# Refining a nanobody against a HEPN domain protein

The target is a HEPN domain-containing protein from Candidatus Nomurabacteria, and the sequence here may be just one domain of it. The binding site is mostly helical, with adjoining loops, and mixes hydrophobic side chains with polar and charged ones.

Target sequence: MSNQELIKFWFNSSKKDWEVVAVLMRSKSYMHALFFSHLSLEKYLKGMIVSNGGESPISHDLLLLAKRAKINLTDEHAKLLYEVNAFNIKARYDDYKNSFYKKATSEFTKKYISKINKFIIWLKKQ

Starting nanobody: EVQLVESGGGLVQAGGSLRLSCVASGITLPRGFTAWYRQPPGNERDWVATILSKDTFYADSVKGRFTVSRDNAKNTLYLQMNSLEPEDTATYYCWDYESQIWGQGTLVTVSS

The predicted pose of the binder on its target:
Amino acid sequence: MSNQELIKFWFNSSKKDWEVVAVLMRSKSYMHALFFSHLSLEKYLKGMIVSNGGESPISHDLLLLAKRAKINLTDEHAKLLYEVNAFNIKARYDDYKNSFYKKATSEFTKKYISKINKFIIWLKKQ
Amino acid sequence: EVQLVESGGGLVQAGGSLRLSCVASGITLPRGFTAWYRQPPGNERDWVATILSKDTFYADSVKGRFTVSRDNAKNTLYLQMNSLEPEDTATYYCWDYESQIWGQGTLVTVSS
Repeated sequence: MSNQELIKFWFNSSKKDWEVVAVLMRSKSYMHALFFSHLSLEKYLKGMIVSNGGESPISHDLLLLAKRAKINLTDEHAKLLYEVNAFNIKARYDDYKNSFYKKATSEFTKKYISKINKFIIWLKKQ
Repeated sequence: EVQLVESGGGLVQAGGSLRLSCVASGITLPRGFTAWYRQPPGNERDWVATILSKDTFYADSVKGRFTVSRDNAKNTLYLQMNSLEPEDTATYYCWDYESQIWGQGTLVTVSS
């Protein structure tokens, strides 16, 4: 796969996973919509790493990925990524799912999806 | 050492059924997030279905026709595909989130 094909693969995969967020929101699967929003953002950051000539690490840590992509995060963006990292862990582990399921209300989920979308728009201007 | 091997693809007539398998080694599928994706000829890779713990999710285009399941004893993910149509023609990939590994794919061709 050429470097340009790999870059397109990451960004397109991110876009496709963001479309899954809409599917899950329509079905009221809020916890999983939050998980896919993390996944979409993770893939976008990996696309940025490859675009800069780097290799995409095997990691789900959004803060690590942003550092590897050489992004200068604001304090507010760093806080967002820290919080969004938790969606990945909480959605995957049974011990946390019941409490996270209750916390992932419609209002909570829409708030974070909006923040993540705005962050992706900000990333596109970098 | 982590490997995902898809199988069960082939040529099938419209309206038919196929069952795809994804056998994992080096990871335990029941603990992870795994998904089926497909890449139609000349197109981008699209999401098909996801299993996360006990929960399953489907793209609108396959709801009611496709079912994802797993067999913990065999460390295998399945995709049962019913009422196949020509637009389901694609290479189908299994993907594991923990390892970030894709399988090599299995080709499904649906003829009219």

All structures and outcomes below are computational predictions, untested by experiment. Residues are numbered sequentially along each chain, with no antibody numbering scheme. Each round mutates the incumbent, the best design so far, in its binding loops, CDR1 to CDR3.

## Round 1: Y97G+S99T

What happens with glycine at 97 and threonine at 99 in CDR3?

Prediction: The modelled interface deteriorates. Binder Y97 rests against target F35, L39 and R92 and hydrogen-bonds to H38, E42, H60 and N88, while binder S99 only grazes target I58. The mutant cannot be placed reliably, plausibly because glycine has no side chain to fill the tyrosine's site.

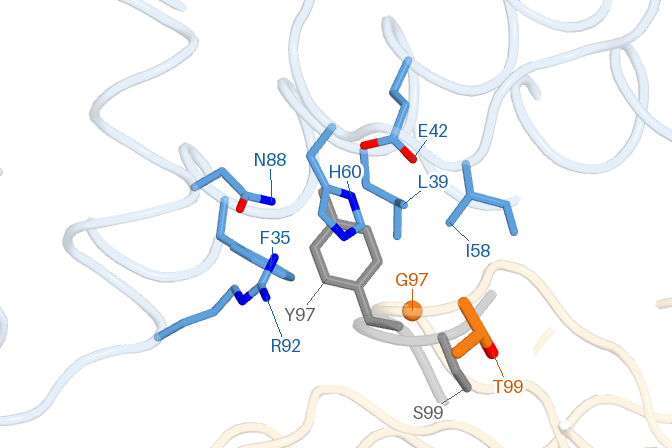
Y97G+S99T near target F35, E42, I58 and H60, with old side chains gray, new ones orange and target residues blue. Dashes in these pictures mark polar contacts in a single prediction; only those that persist from model to model count as bonds in the text.

## Round 2: L52I+Y58I

How does CDR2 take two isoleucines?

Prediction: The pair is expected to be deleterious. Binder L52 lies against target H32, A91 and R92, whereas binder Y58 hardly reaches target V23. Isoleucine branches closer to the backbone than leucine and may fit less well, but the mutant's placement is too uncertain to tell.

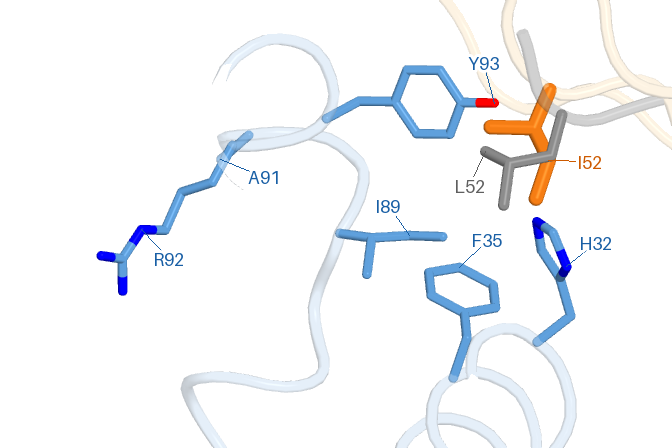
L52I beside target H32, A91 and R92.

## Round 3: S53N+Y97K

What about asparagine in CDR2 and lysine in CDR3?

Prediction: Modelled binding diminishes, and no dependable pose emerges. In the incumbent, S53 hydrogen-bonds to target D94. Lysine could in principle pair with target E42, but its lone amino group may be a poor substitute for the tyrosine's packing and hydrogen bonds.

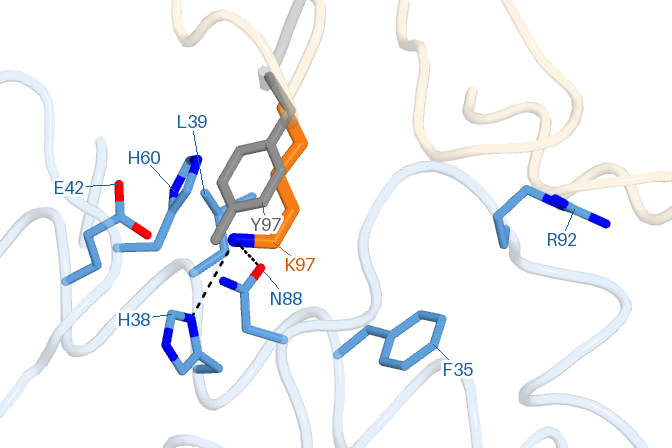
Y97K among target H38, E42, H60 and N88.

## Round 4: Y97L+E98D

Do leucine and aspartate suit CDR3?

Prediction: They are computed to be deleterious. Leucine's side chain cannot hydrogen-bond as Y97 does, and aspartate shortens binder E98, which forms a salt bridge with target R92. Either could matter, as the new contacts are unresolved.

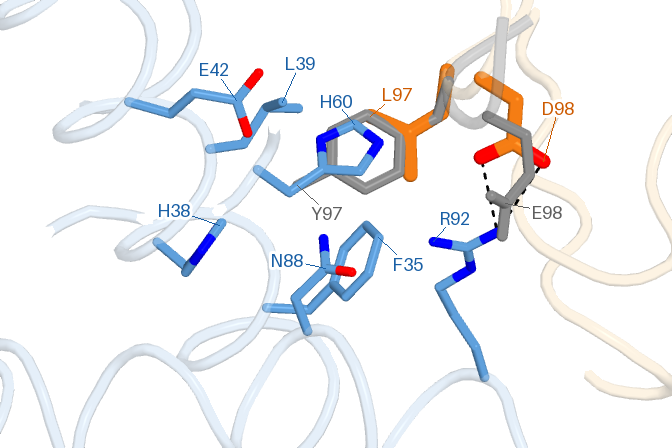
Y97L+E98D with target F35, E42, H60 and R92.

## Round 5: W95F+Y97N

What if two CDR3 aromatics become smaller residues?

Prediction: The modelled interface worsens. Binder W95 leans on target L39 and K43, beside the site holding Y97. Shrinking both probably leaves L39 less covered, although the mutant has no trustworthy pose to show it.

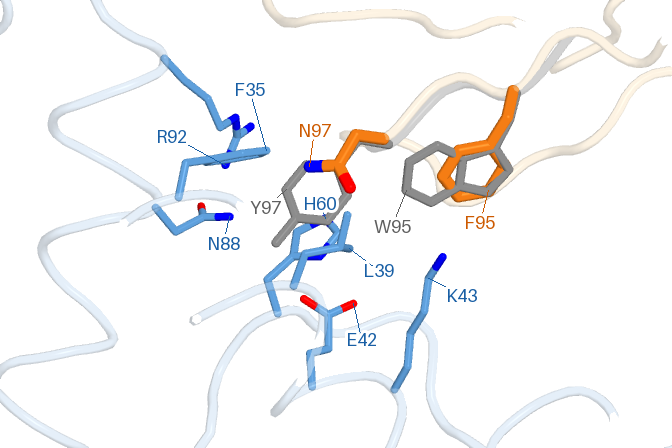
W95F+Y97N overlaid on the earlier pose, near target L39, E42 and K43.

## Round 6: E98A+S99G

How does CDR3 respond to alanine and glycine?

Prediction: The change is expected to diminish binding. Alanine cannot keep the salt bridge from binder E98 to target R92, and glycine may loosen the loop. Where this mutant sits is unclear.

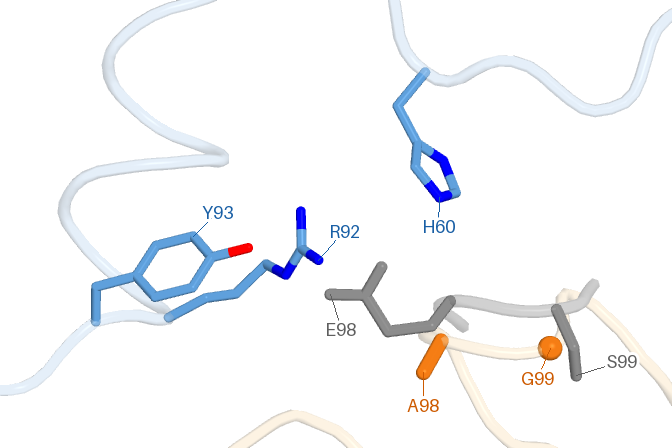
E98A+S99G overlaid on the earlier pose, near target H60, R92 and Y93.

## Round 7: S53N+Q100D

What does asparagine at 53 do alongside aspartate at 100?

Prediction: The computed interface deteriorates, with no settled placement. Binder Q100, in CDR3, hydrogen-bonds to target E42, K46 and H60. Aspartate is shorter, lacks the amide donor and may be repelled by E42. S53N could also disturb the bond to target D94.

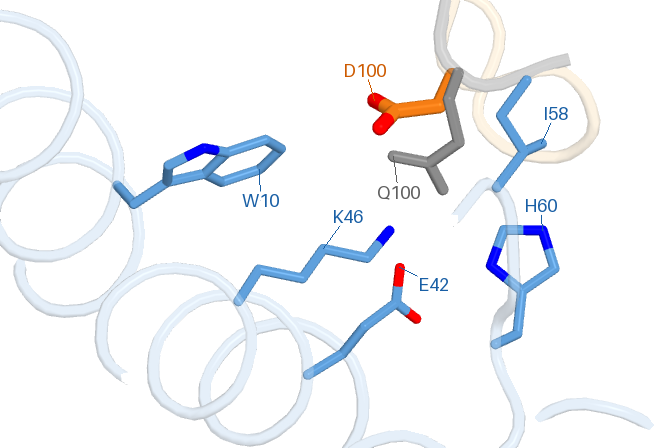
Q100D overlaid on the earlier pose, near target E42, K46 and H60.

## Round 8: S99N+Q100D

And if that aspartate comes with asparagine at 99?

Prediction: This too is modelled as deleterious. No reliable contacts can be read from the mutant. Since binder S99 only brushes target I58, losing the glutamine's hydrogen bonds is the likelier cause.

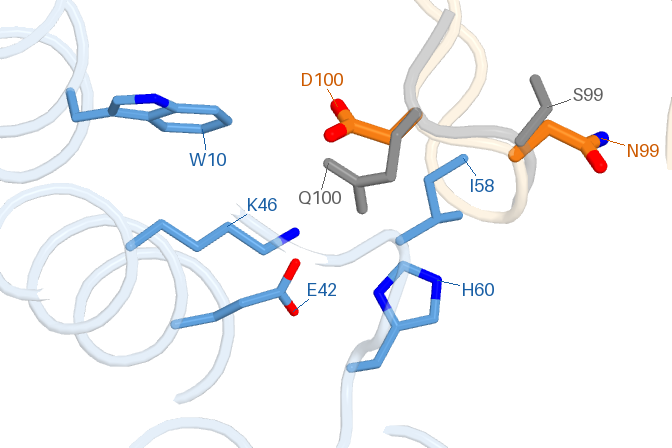
S99N+Q100D overlaid on the earlier pose, near target E42, K46 and I58.

## Round 9: F33I+Y97Q

How do isoleucine in CDR1 and glutamine in CDR3 fare?

Prediction: Expected binding weakens, and the pose becomes uncertain. Binder F33 covers the hydrophobic patch of target F35, F36 and L39, part of which Y97 also touches. Removing both rings may cost packing, and glutamine may not reproduce the tyrosine's hydrogen bonds.

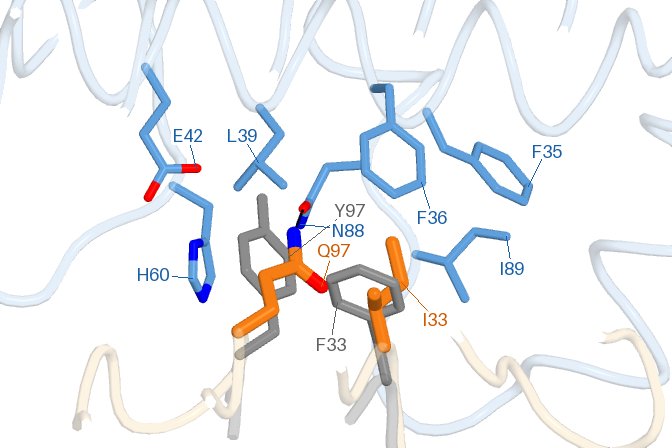
F33I+Y97Q with target F35, F36, L39 and E42.

## Round 10: F33W+W95G

What if position 33 gains a tryptophan as 95 gives one up?

Prediction: The modelled interface deteriorates. Both original residues touch target L39. The larger ring may crowd the patch while glycine leaves a gap, though there is no firm pose to confirm this. The starting design remains the incumbent.

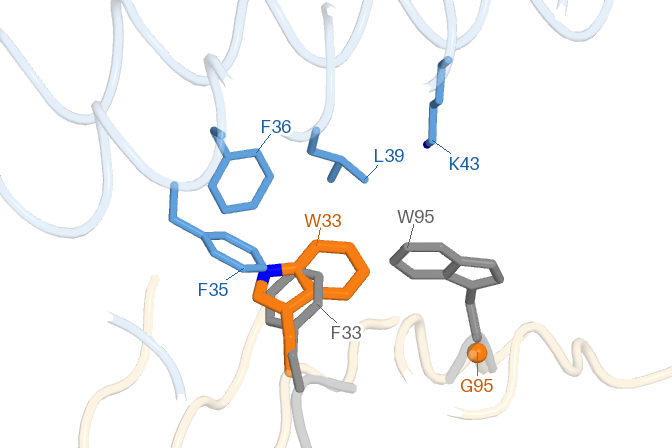
F33W+W95G overlaid on the earlier pose, near target F35, F36, L39 and K43.

## Round 11: R31N+L52F

What comes of asparagine in CDR1 and phenylalanine in CDR2?

Prediction: The pair is computed to be beneficial and joins the incumbent. Binder position 31 trades a glancing contact with target R92 for one with Y93. Binder F52 keeps the leucine's packing against target H32, but not against A91 or R92. An aromatic ring may suit the histidine, yet the contacts do not clearly explain the gain.

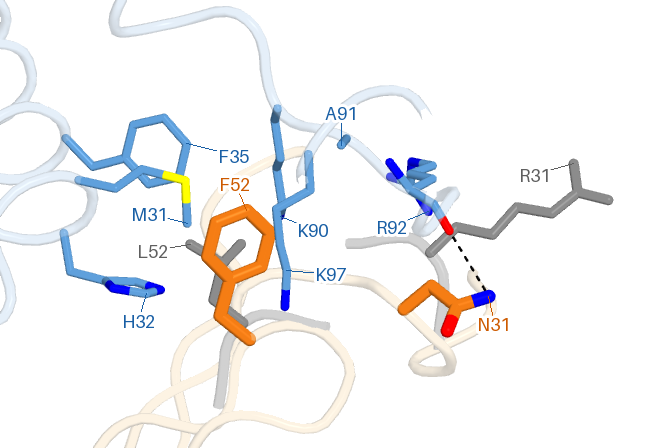
R31N+L52F near target H32, A91 and R92.

## Round 12: N31D+D55A

What follows from adding an acid to CDR1 and removing one from CDR2?

Prediction: Modelled binding diminishes sharply, leaving no credible pose. Binder D55 sits against target H32 and forms a salt bridge with K97, which alanine cannot do. That loss looks more important than the change at binder N31, which only skims target Y93.

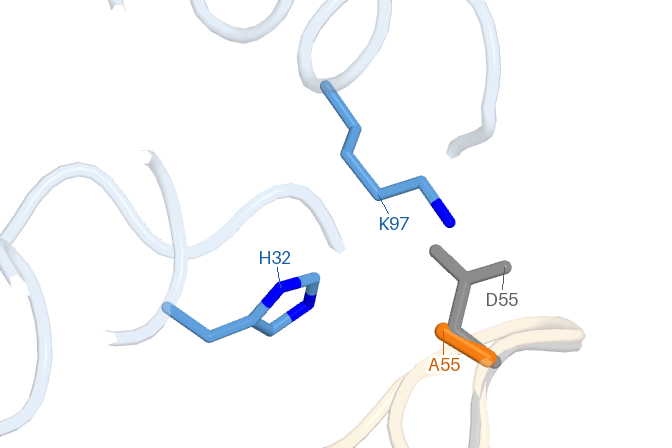
D55A overlaid on the earlier pose, near target H32 and K97.

## Round 13: F33S+K54L

Do serine in CDR1 and leucine in CDR2 fit?

Prediction: They are expected to be strongly deleterious. Binder F33 contacts target F35 and F36, unlikely partners for a small polar serine. Binder K54 scarcely meets target D94, though its charge may help. The mutant's orientation is unresolved.

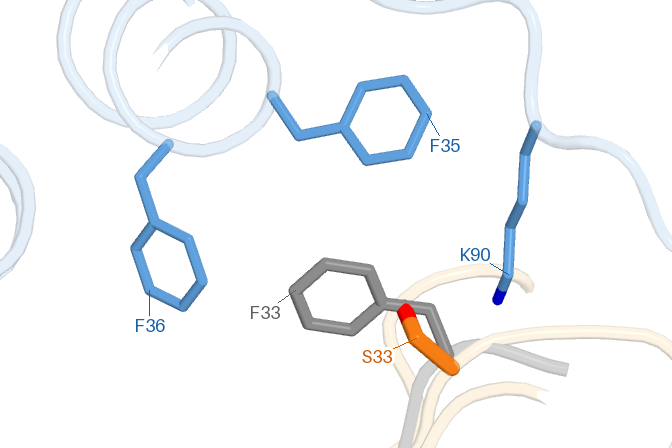
F33S overlaid on the earlier pose, near target F35 and F36.

## Round 14: F33V+F57V

What if phenylalanines in CDR1 and CDR2 both become valine?

Prediction: The modelled interface improves, and both mutations carry forward. Binder V33 keeps target F35 and exchanges F36 for R92, while binder V57 keeps target L24 and H32 and releases S29. Elsewhere, binder T50 gains packing against target F36, and Y97 against target R92. Smaller hydrophobic side chains may let their neighbours settle closer.

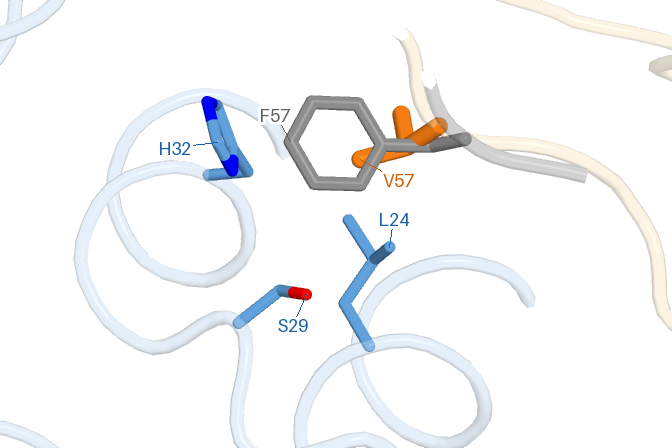
F57V beside target L24, S29 and H32.

## Round 15: S53D+Y97T

How do aspartate at 53 and threonine at 97 perform?

Prediction: Computed binding falls steeply. Binder T97 touches target F35 and makes a backbone hydrogen bond to H60, but lacks the tyrosine's reach to L39, E42, N88 and R92. Binder D53 gains packing against target Y93, yet sits near the like-charged D94. Binder V33 and E98 also lose their contacts with target R92.

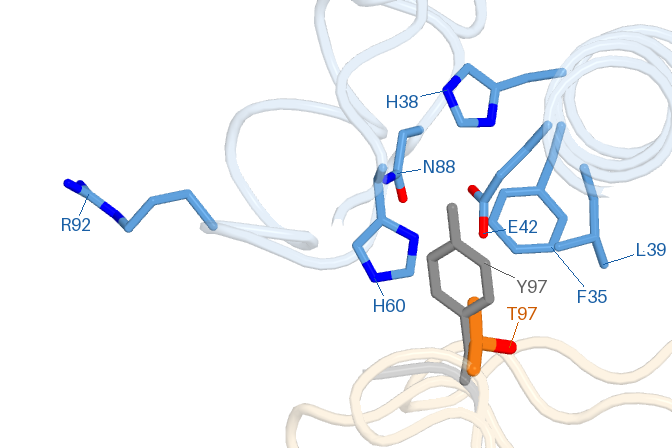
Y97T among target F35, E42, H60 and N88.

## Round 16: E98D+Q100D

What do two aspartates do in CDR3?

Prediction: The modelled interface deteriorates badly. Binder D98 preserves the salt bridge to target R92 and adds a backbone hydrogen bond to H60. Binder D100, however, loses the glutamine's bonds to target E42 and K46 and its packing against H60. That points to Q100D, although binder V33 also parts from target R92.

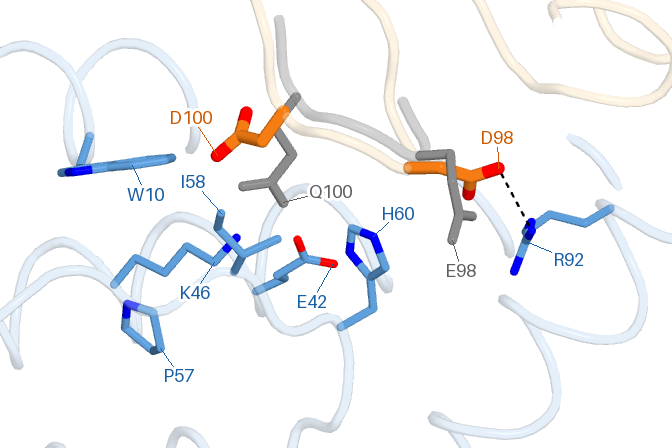
E98D+Q100D with target E42, K46, H60 and R92.

## Round 17: S53D+V57P

How does CDR2 handle aspartate and proline?

Prediction: The pair is modelled as roughly neutral, so the incumbent stays. Binder position 53 goes from grazing target R92 to having no stable partner, and P57 keeps target L24 but drops H32. Binder V33 loses target R92, while Q100 gains a hydrogen bond to the backbone of target S59, perhaps offsetting the losses.

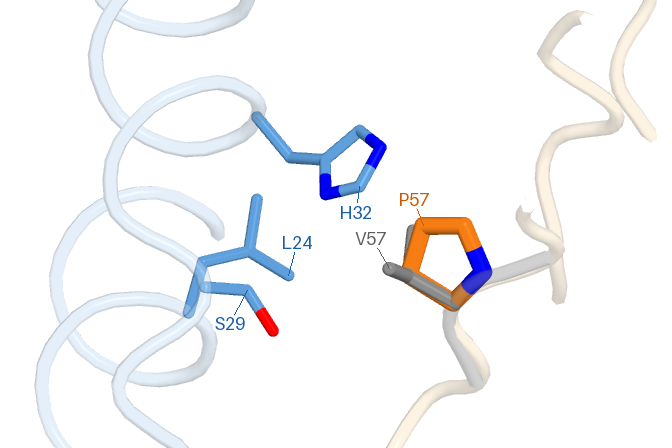
V57P beside target L24, S29 and H32.

## Round 18: S53N+Y97R

What happens with asparagine at 53 and arginine at 97?

Prediction: The pair is expected to boost binding and enters the incumbent. Binder R97 retains packing against target F35 and H60, hydrogen-bonds to H38, H60 and N88, and forms a salt bridge with E42. Binder N53 and F52 now meet target Y93, F52 also reaches target I89, and framework R45 meets target F9. In exchange, position 97 releases target L39, binder T50 releases target F36, and binder positions 33, 97 and 98 leave target R92.

Arginine's broad, flat tip may sustain hydrogen bonds that lysine cannot, though round 3 tests lysine in a different background.

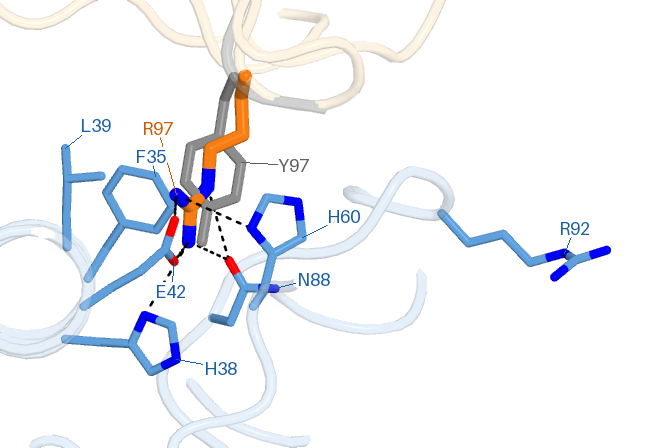
Y97R among target F35, H38, E42, H60 and N88.

## Round 19: D55V+S99V

What is the effect of valines at 55 and 99?

Prediction: They are computed to be highly deleterious and are not kept. In the incumbent, D55 packs against and hydrogen-bonds to target Y93 and pairs with K97, whereas V55 just rests on target H32. Position 99 hardly touches target I58 either way, so D55V is the likelier cause. The whole binder also shifts, with framework Y37 switching its hydrogen bond from target D17 to S13.

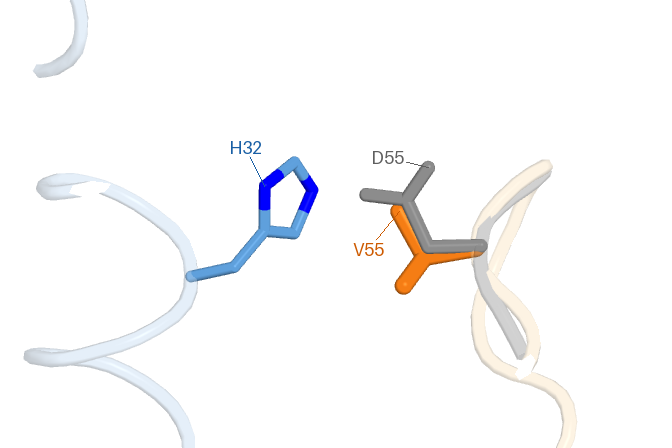
D55V beside target H32, with the old binder overlaid on the new pose.

## The resulting design: R31N+F33V+L52F+S53N+F57V+Y97R

The best design is the incumbent from round 18. It is predicted to be far better than the start, with moderate confidence in its interface.

Final sequence: EVQLVESGGGLVQAGGSLRLSCVASGITLPNGVTAWYRQPPGNERDWVATIFNKDTVYADSVKGRFTVSRDNAKNTLYLQMNSLEPEDTATYYCWDRESQIWGQGTLVTVSS

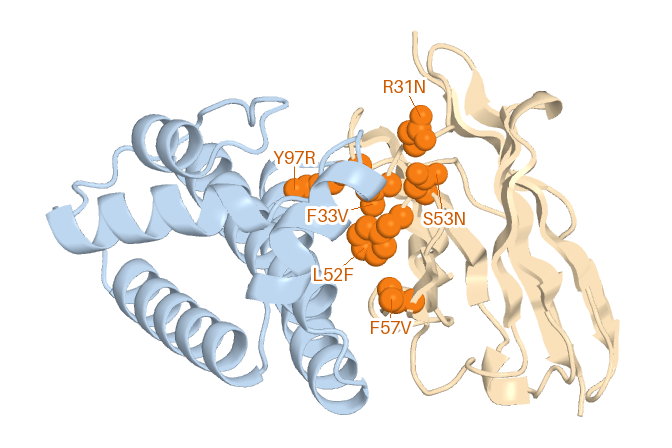
The whole final complex, with the target pale blue, the binder pale orange and side chains that differ from the start as orange spheres.

## What this target wants from a binder

Because every mutation is tested in a pair, preferences at single positions are inferences.

In CDR3, the predictions favor a long side chain at 97 that both packs against target F35 and bonds to E42, H60 and N88, as arginine and tyrosine do. They also favor keeping binder W95 against target L39 and binder Q100 within hydrogen-bonding reach of target K46.

In CDR2, they favor an aromatic at 52 against target H32, F35, I89 and Y93, asparagine at 53 beside Y93, and aspartate at 55 for target Y93 and K97. A compact hydrophobic valine is enough at 57, facing target L24 and H32, and at 33 in CDR1.

The framework, never mutated here, also carries much of the modelled interface. Binder Y37 and E44 hydrogen-bond to target D17 and N12, binder D46 and D60 pair with target K16 and R26, and binder W47 and W102 cover target V20 and F9, respectively.

The predictions disfavor designs with a short side chain or lysine at 97, aspartate at 100, serine at 33, or a nonpolar residue in place of the aspartate at 55.